Reading a Nanobody Interface on an SRPBCC Family Protein

The surface this nanobody covers has two parts: a helix bearing both polar and nonpolar side chains, and a neighboring, largely hydrophobic patch of loops and strands. It belongs to an SRPBCC family protein from a Gammaproteobacteria bacterium. None of the binders here has been made or tested, and every structure and binding effect is a prediction.

Target sequence: MQSIRLEQELACPASAVWEIVSDVCRSDWVPMVDAIALDGDVRSFEMAGVGSIQERILEVDHDALRLRYSAISTPANIEHHLATICIVPDGDSCVLQWTTEIAPDQYADTVRGGMQLSIAELRKVLEP

Starting nanobody sequence: QVQLAETGGGLVQPGGARTLSCAASESVSRFSSMGWYRQAPGKPRELVAEINFDGSTKYGDSLKGRFTISRDNAANTVNLQMNNLAPEDTALYYCNANLGAYGVVVDYWGQGTQVTVSS

In silico complex, binder last:
């Protein structure tokens, strides 16, 4: 099992970032995904080239600005996946903290890459 | 579907220089990495250069610092500057892009552009 942690300073208020992150069906910042469907606590989507993904939303804490979720159905044989996004306010700016636990270890690079690309897309959505 | 288009190939004299460009149907900043591979007749495809999302680069062993990869977000291209070209650099040059997610690596390939170094 690997634990991947990324931090990104964002030049916008934490509330602006959290509005996007907490909307768990919002796909405009998710690479290669056009639409996300939610049924109960499970979101489902097709990721171009990768296949069908289902994730369970474990926590949306609007006070802590924390989202937790886990992949539960994936094309690759993932043994463990647990992701946490926290938005930490810093005046008129904020820090996005993203941690993902992944097993087997050989999948860590694909997960880190996906997280980095998602941060880049999020920044584009936030940019004037 | 992601499409990659290479330009800049052609005939060049030994010692010459050439820039190859790869345009993508998606923003070039959306991929985990983009790069260039080449294949000479009768040889396996080999890495020429790769640029990662974070801007870090990696080069094939045989290139000895003659080639430089860069990403131009404004032009939406990934470019390969080739200097001091020699006949052994004659090959079909392919643009590659990949996206990694959920344990899956998705590779996209262009059709290739021919670079021929005359003797």

Residues are numbered sequentially along each chain, not by an antibody convention. At the outset, the binder's CDR1 and CDR2 loops meet the target helix from Q116 to K124. CDR3 covers target M32, M47, G49 and V50, and its Y102 sits among several hydrophobic side chains while hydrogen bonding to target E55. Each candidate carries one or more substitutions in the binder and is compared with the template, the best design so far.

The first candidate is V106Q, and the predicted verdict is a large loss. In the template, this CDR3 valine rests against target G49 and V50. With glutamine, the binder has no reliable modelled position on the target. A long polar side chain is probably a poor partner for that nonpolar spot.

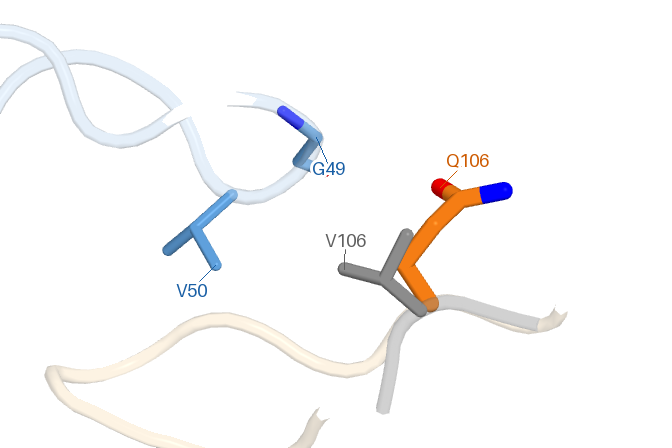
V106Q overlaid on the template pose near target G49 and V50, with the old side chain gray, the new one orange and target residues blue. The close-ups each come from a single predicted structure, whose polar contacts are dashed; the text follows the consensus of the predictions, so the two can differ.

With F31N, the nanobody is predicted to bind more loosely. F31 in CDR1 only grazes target L117, yet asparagine leaves the binding pose uncertain. So light a contact hardly explains the loss; the aromatic ring may help support the loop itself.

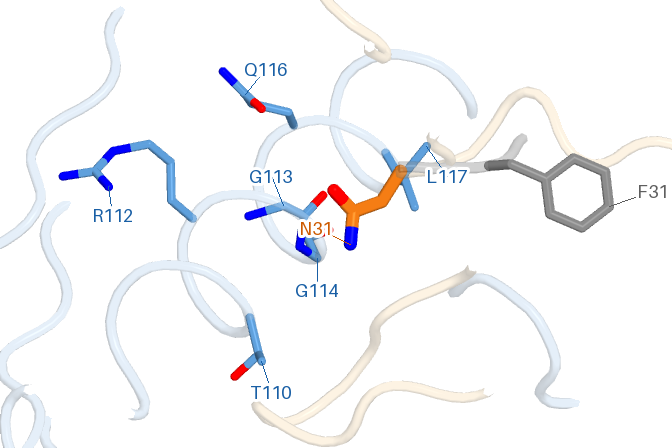
F31N overlaid on the template pose near target G113, G114 and L117.

Once G103N is in the sequence, the expected affinity is much lower. The backbone of this CDR3 glycine hydrogen bonds to target T110, whereas the candidate settles into no dependable pose. Glycine fits tight spaces and unusual backbone angles, and either property could be needed here.

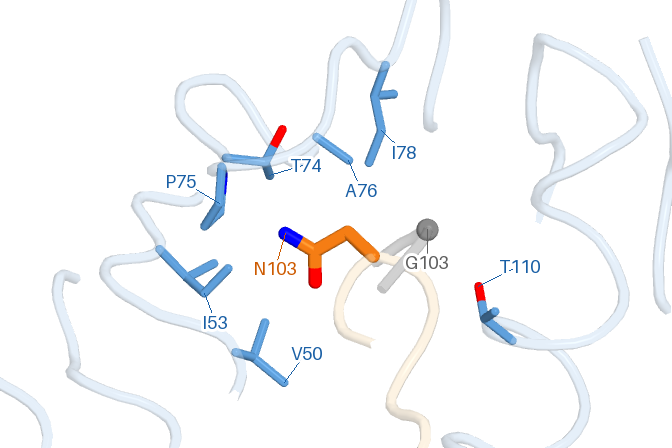
G103N overlaid on the template pose near target P75, A76 and T110.

Evaluation of S29W indicates that it hurts predicted binding. The CDR1 serine hydrogen bonds to target K124, and with tryptophan the complex can no longer be modelled with confidence. The bulky ring lacks serine's hydroxyl, which plausibly costs the bond to the lysine.

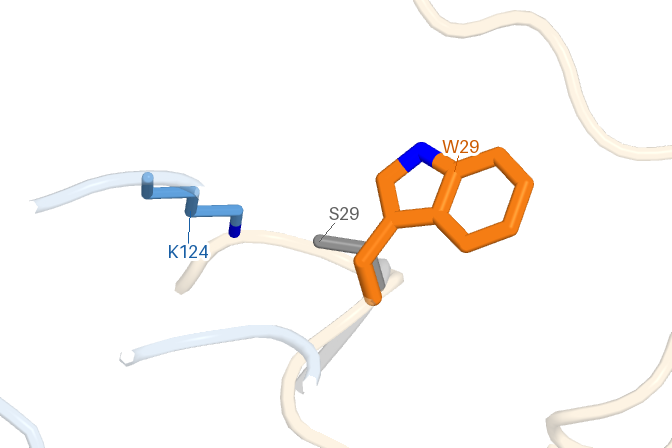
S29W overlaid on the template pose near target K124.

For S32N, the computed verdict is a gain. Serine at this CDR1 position merely brushes target G113 and L117. Asparagine lies against G113 and hydrogen bonds to its backbone, which is accessible because glycine has no side chain to shield it. That bond appears to outweigh the packing lost between binder R30 and target E121, and between binder V106 and target V50. S32N joins the template.

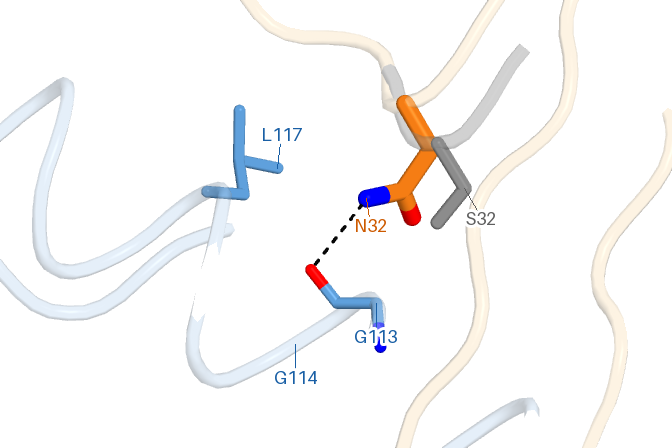
S32N beside target G113, G114 and L117.

The candidate N32T+Y102D is predicted to bind far more loosely. Threonine still touches target G113 but loses the backbone bond. In CDR3, Y102 had packed against target M47, I53, A71, T74 and I78 and hydrogen bonded to E55. Aspartate gives these up, contacts and hydrogen bonds to target Y69, and brings its negative charge close to that of E55.

The binder also shifts, gaining some contacts while losing others, including the bond from its G103 to target T110. Lost packing and charge repulsion are likely contributors, but the pair does not separate the two substitutions.

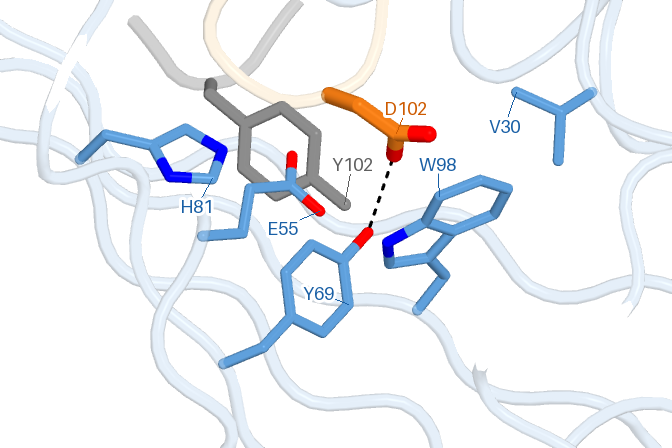
Y102D near target E55 and Y69, with the template laid onto the new pose.

With N32T alone, the expected affinity is lower. Asparagine's packing and hydrogen bond at target G113 give way to no persistent contact, perhaps because the threonine hydroxyl cannot reach as far as the amide. The loss is smaller than for the preceding pair, suggesting that Y102D adds harm of its own.

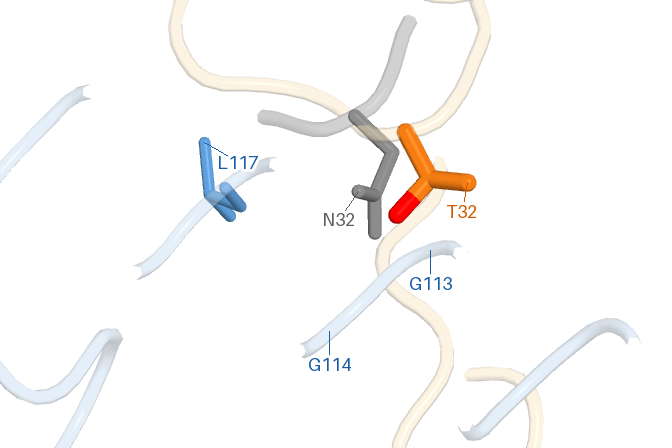
N32T beside target G113, G114 and L117.

When V104T is evaluated, it greatly hurts predicted binding. The CDR3 valine packs against target V50, while threonine only skims V50, P75, A76 and T110. New contacts elsewhere, such as binder Y108 bonding to the backbone of target A48, do not compensate. The two side chains are nearly the same shape, so the likely problem is a hydroxyl in hydrophobic surroundings.

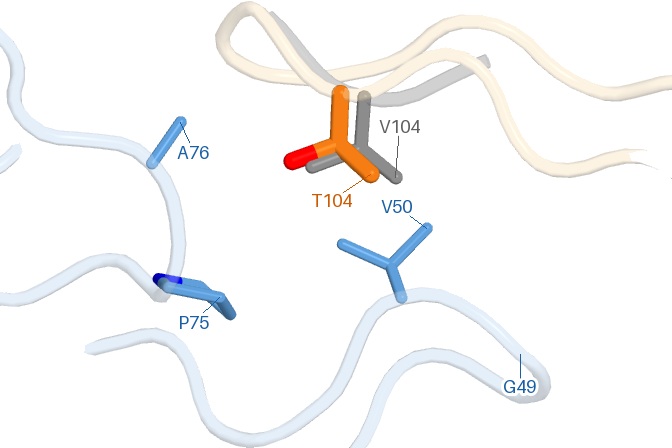
V104T beside target G49, V50, P75 and A76.

For V106T, the predicted verdict is a large loss. The template's valine lies against target G49, and the threonine candidate has no trustworthy pose. Since glutamine and the much smaller threonine both fare badly, polarity seems a better explanation than size.

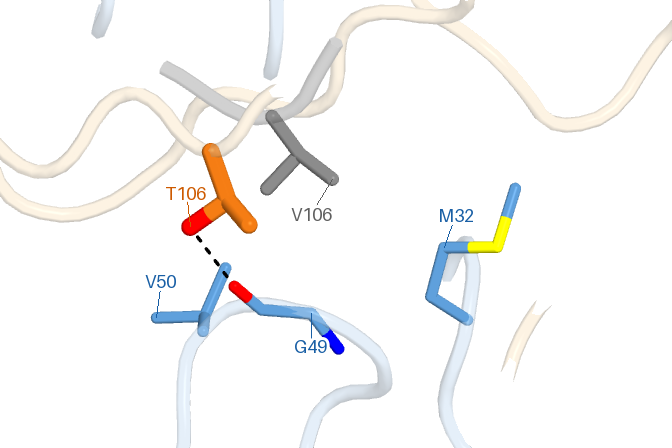
V106T near target M32, G49 and V50.

Carrying N32V, the nanobody is expected to bind much more loosely. Valine retains contact with target G113, but its side chain cannot form asparagine's hydrogen bond. Serine, threonine and valine all lack that bond in the models, and all fall short of asparagine, so the amide appears to matter more than simple contact.

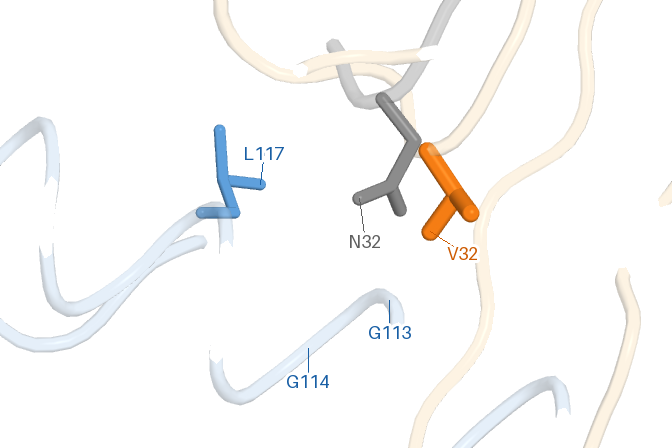
N32V beside target G113, G114 and L117.

Once L99A is introduced, the computed affinity is lower. The CDR3 leucine packs against target M32, which alanine scarcely reaches. Binder N32 also loses its bond to target G113, although binder R30 regains packing with target E121. Leucine may both supply hydrophobic contact and help hold CDR1 in place.

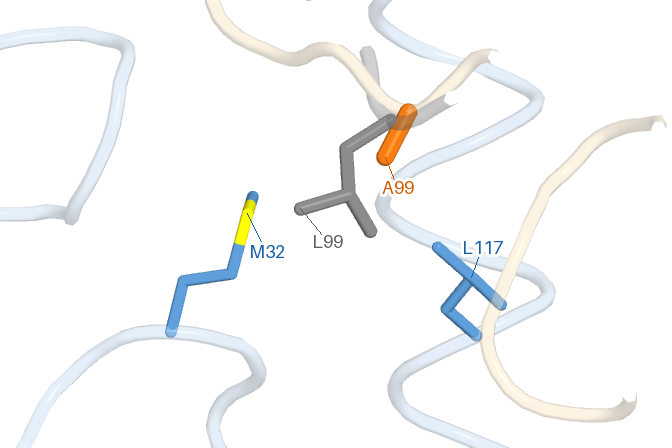
L99A near target M32 and L117.

Evaluation of L99G+G100R shows it severely hurting predicted binding. In the template, L99 rests on target M32, and G100 lightly touches target T110, G113 and G114. The candidate has no well-defined pose. Removing leucine's side chain could account for this, given the alanine result, but the effect of arginine cannot be read from the pair.

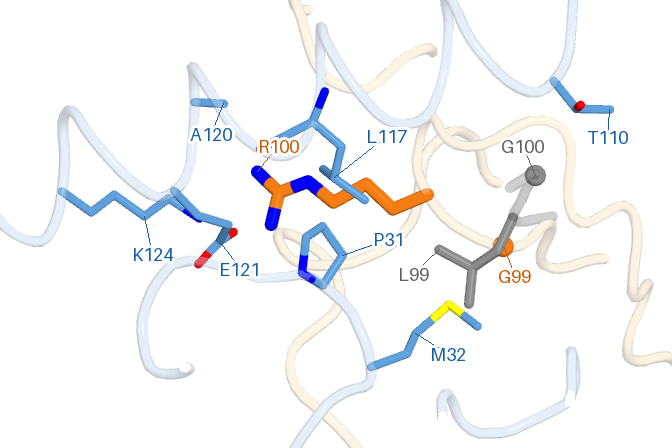
L99G+G100R overlaid on the template pose near target M32, T110 and L117.

For R30H, the modelled verdict is a gain. This CDR1 arginine forms a salt bridge with target E121 in the starting design, but in the current template it only brushes target M32 and L117. Histidine packs against target P31 and M32, where a compact ring may sit better than a long, charged chain.

Nearby, binder E26 gains contact with target M32 and binder S29 bonds to target E121. In CDR3, A101 loses its packing with target M47, as does Y102 with target T74. R30H is carried forward alongside S32N.

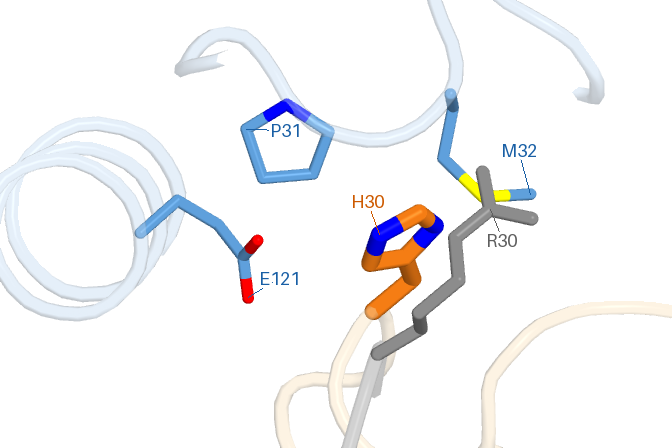
R30H beside target P31, M32 and E121.

The candidate G100A+V106L is predicted to bind more loosely. Alanine improves on glycine's faint contacts, packing against target T110 and making a backbone-to-backbone hydrogen bond with G114. Leucine touches target G49 as valine did, while binder Y102 loses contact with target I78. These changes do not clearly explain the loss, and neither substitution can be blamed alone.

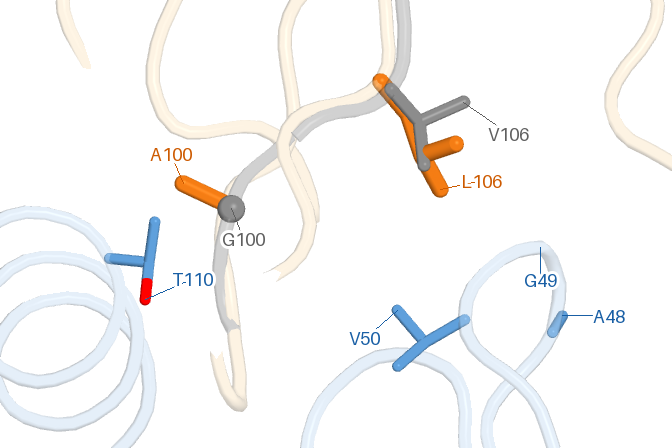
G100A+V106L near target G49, V50 and T110.

With V105T in the sequence, the expected affinity is essentially unchanged. Both residues make only glancing contact with target T110. Unlike its CDR3 neighbors, this position seems peripheral enough to tolerate a hydroxyl. The template keeps its valine.

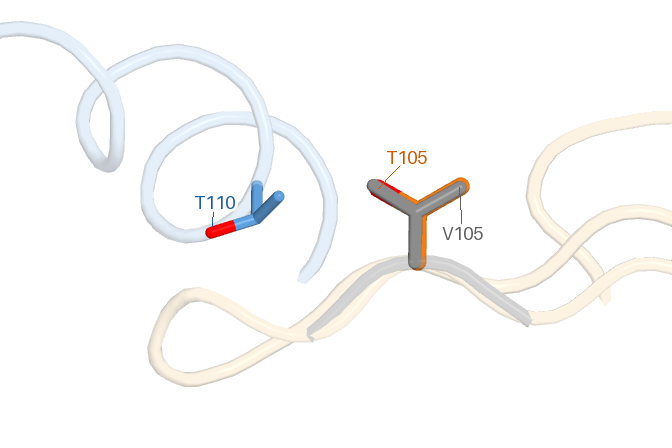
V105T near target T110.

When F53S is evaluated, it badly hurts predicted binding. The CDR2 phenylalanine lies across target Q116 and L117, and serine leaves the binder without a convincing pose. A broad ring can cover this face of the helix, whereas serine is probably too small.

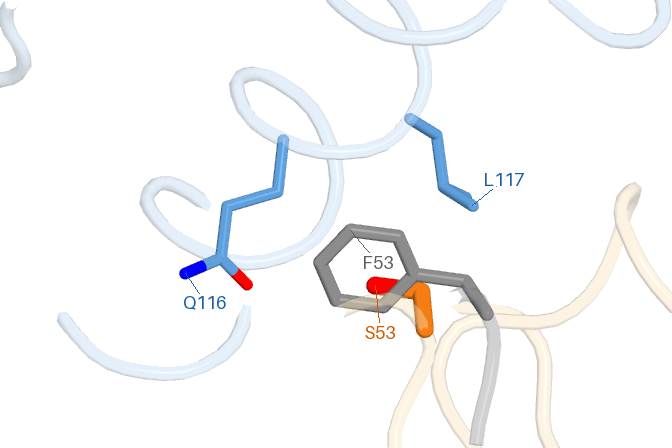
F53S near target Q116 and L117.

For A101S, the predicted verdict is a large loss. The CDR3 alanine sits lightly against target M47, V50 and T110, and serine likewise grazes these along with M32. The binder shifts, however, and its S29 loses hydrogen bonds to target E121 and K124. Binder E26 leaves target M32 and forms a salt bridge with K124, but also approaches the like-charged E121. A hydroxyl among nonpolar side chains may be what unsettles the pose.

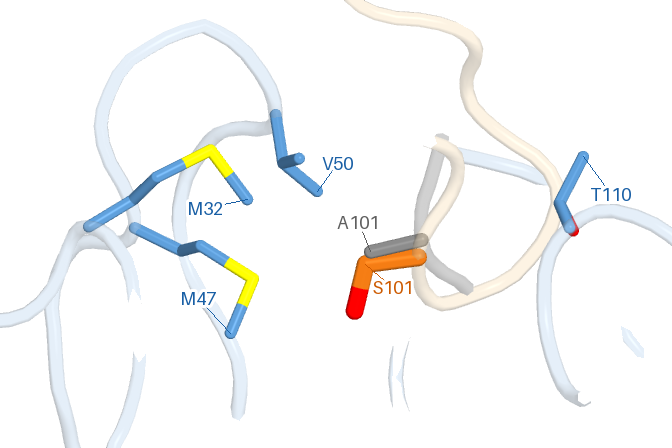
A101S beside target M32, M47, V50 and T110.

With F53Y+G100R, the nanobody is predicted to bind more tightly. Tyrosine preserves phenylalanine's packing on target Q116 and L117. Arginine, replacing a glycine that made little contact, packs against target T110 and forms a backbone-to-backbone hydrogen bond with G114. Binder L99 and A101 now both pack against target V50, while Y102 loses contact with target I78.

Alanine at position 100 made the same contacts in a candidate that lost ground, so those contacts alone do not guarantee a gain. Neither substitution is examined singly, and both enter the template with the credit shared.

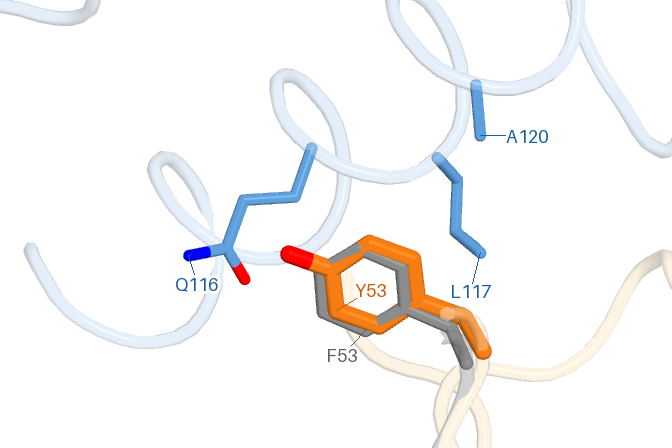
F53Y beside target Q116, L117 and A120.

The best design overall is therefore R30H+S32N+F53Y+G100R. It is predicted to bind far better than the starting nanobody, and its interface is modelled with confidence.

Final nanobody sequence: QVQLAETGGGLVQPGGARTLSCAASESVSHFNSMGWYRQAPGKPRELVAEINYDGSTKYGDSLKGRFTISRDNAANTVNLQMNNLAPEDTALYYCNANLRAYGVVVDYWGQGTQVTVSS

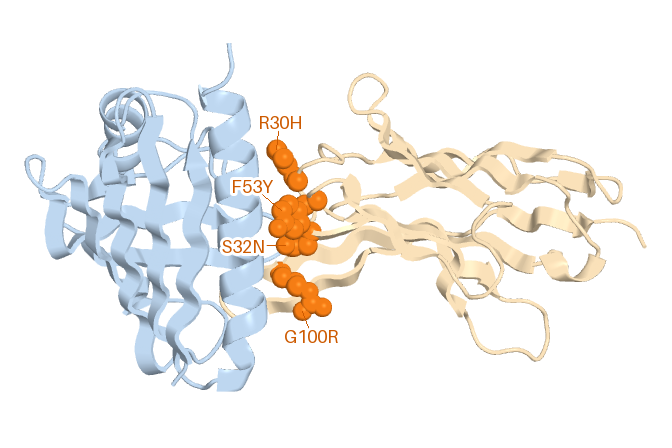
The final complex, with the target pale blue, the binder pale orange and the side chains that differ from the start shown as orange spheres.

Along the target helix, the predictions favor well-placed hydrogen bonds together with an aromatic ring. Binder S29 offers a small hydroxyl to target K124, binder N32 extends an amide to the backbone of target G113, and the ring at binder position 53 covers target Q116 and L117. The binder's backbone at positions 100 and 103 bonds to target G114 and T110, respectively. Glycine is preferred over asparagine at 103, and R100 is supported only in combination with Y53.

On the hydrophobic patch, the predictions favor rings and nonpolar side chains. Binder H30 covers target P31 and M32, with F31 also against M32. Binder L99, A101 and V104 gather around target V50, and V106 is best left as valine. Binder Y102 packs among target F45, M47, I53, A71 and T74 while hydrogen bonding to E55.

The changes predicted to be costly are polar substitutions at binder positions 31, 101, 104 and 106, small residues at 53 or 99, tryptophan at 29, loss of the amide at 32 and, probably, a negative charge at 102. Even a single hydroxyl can be costly in the nonpolar stretch of CDR3, where only position 105 is seen to accept one.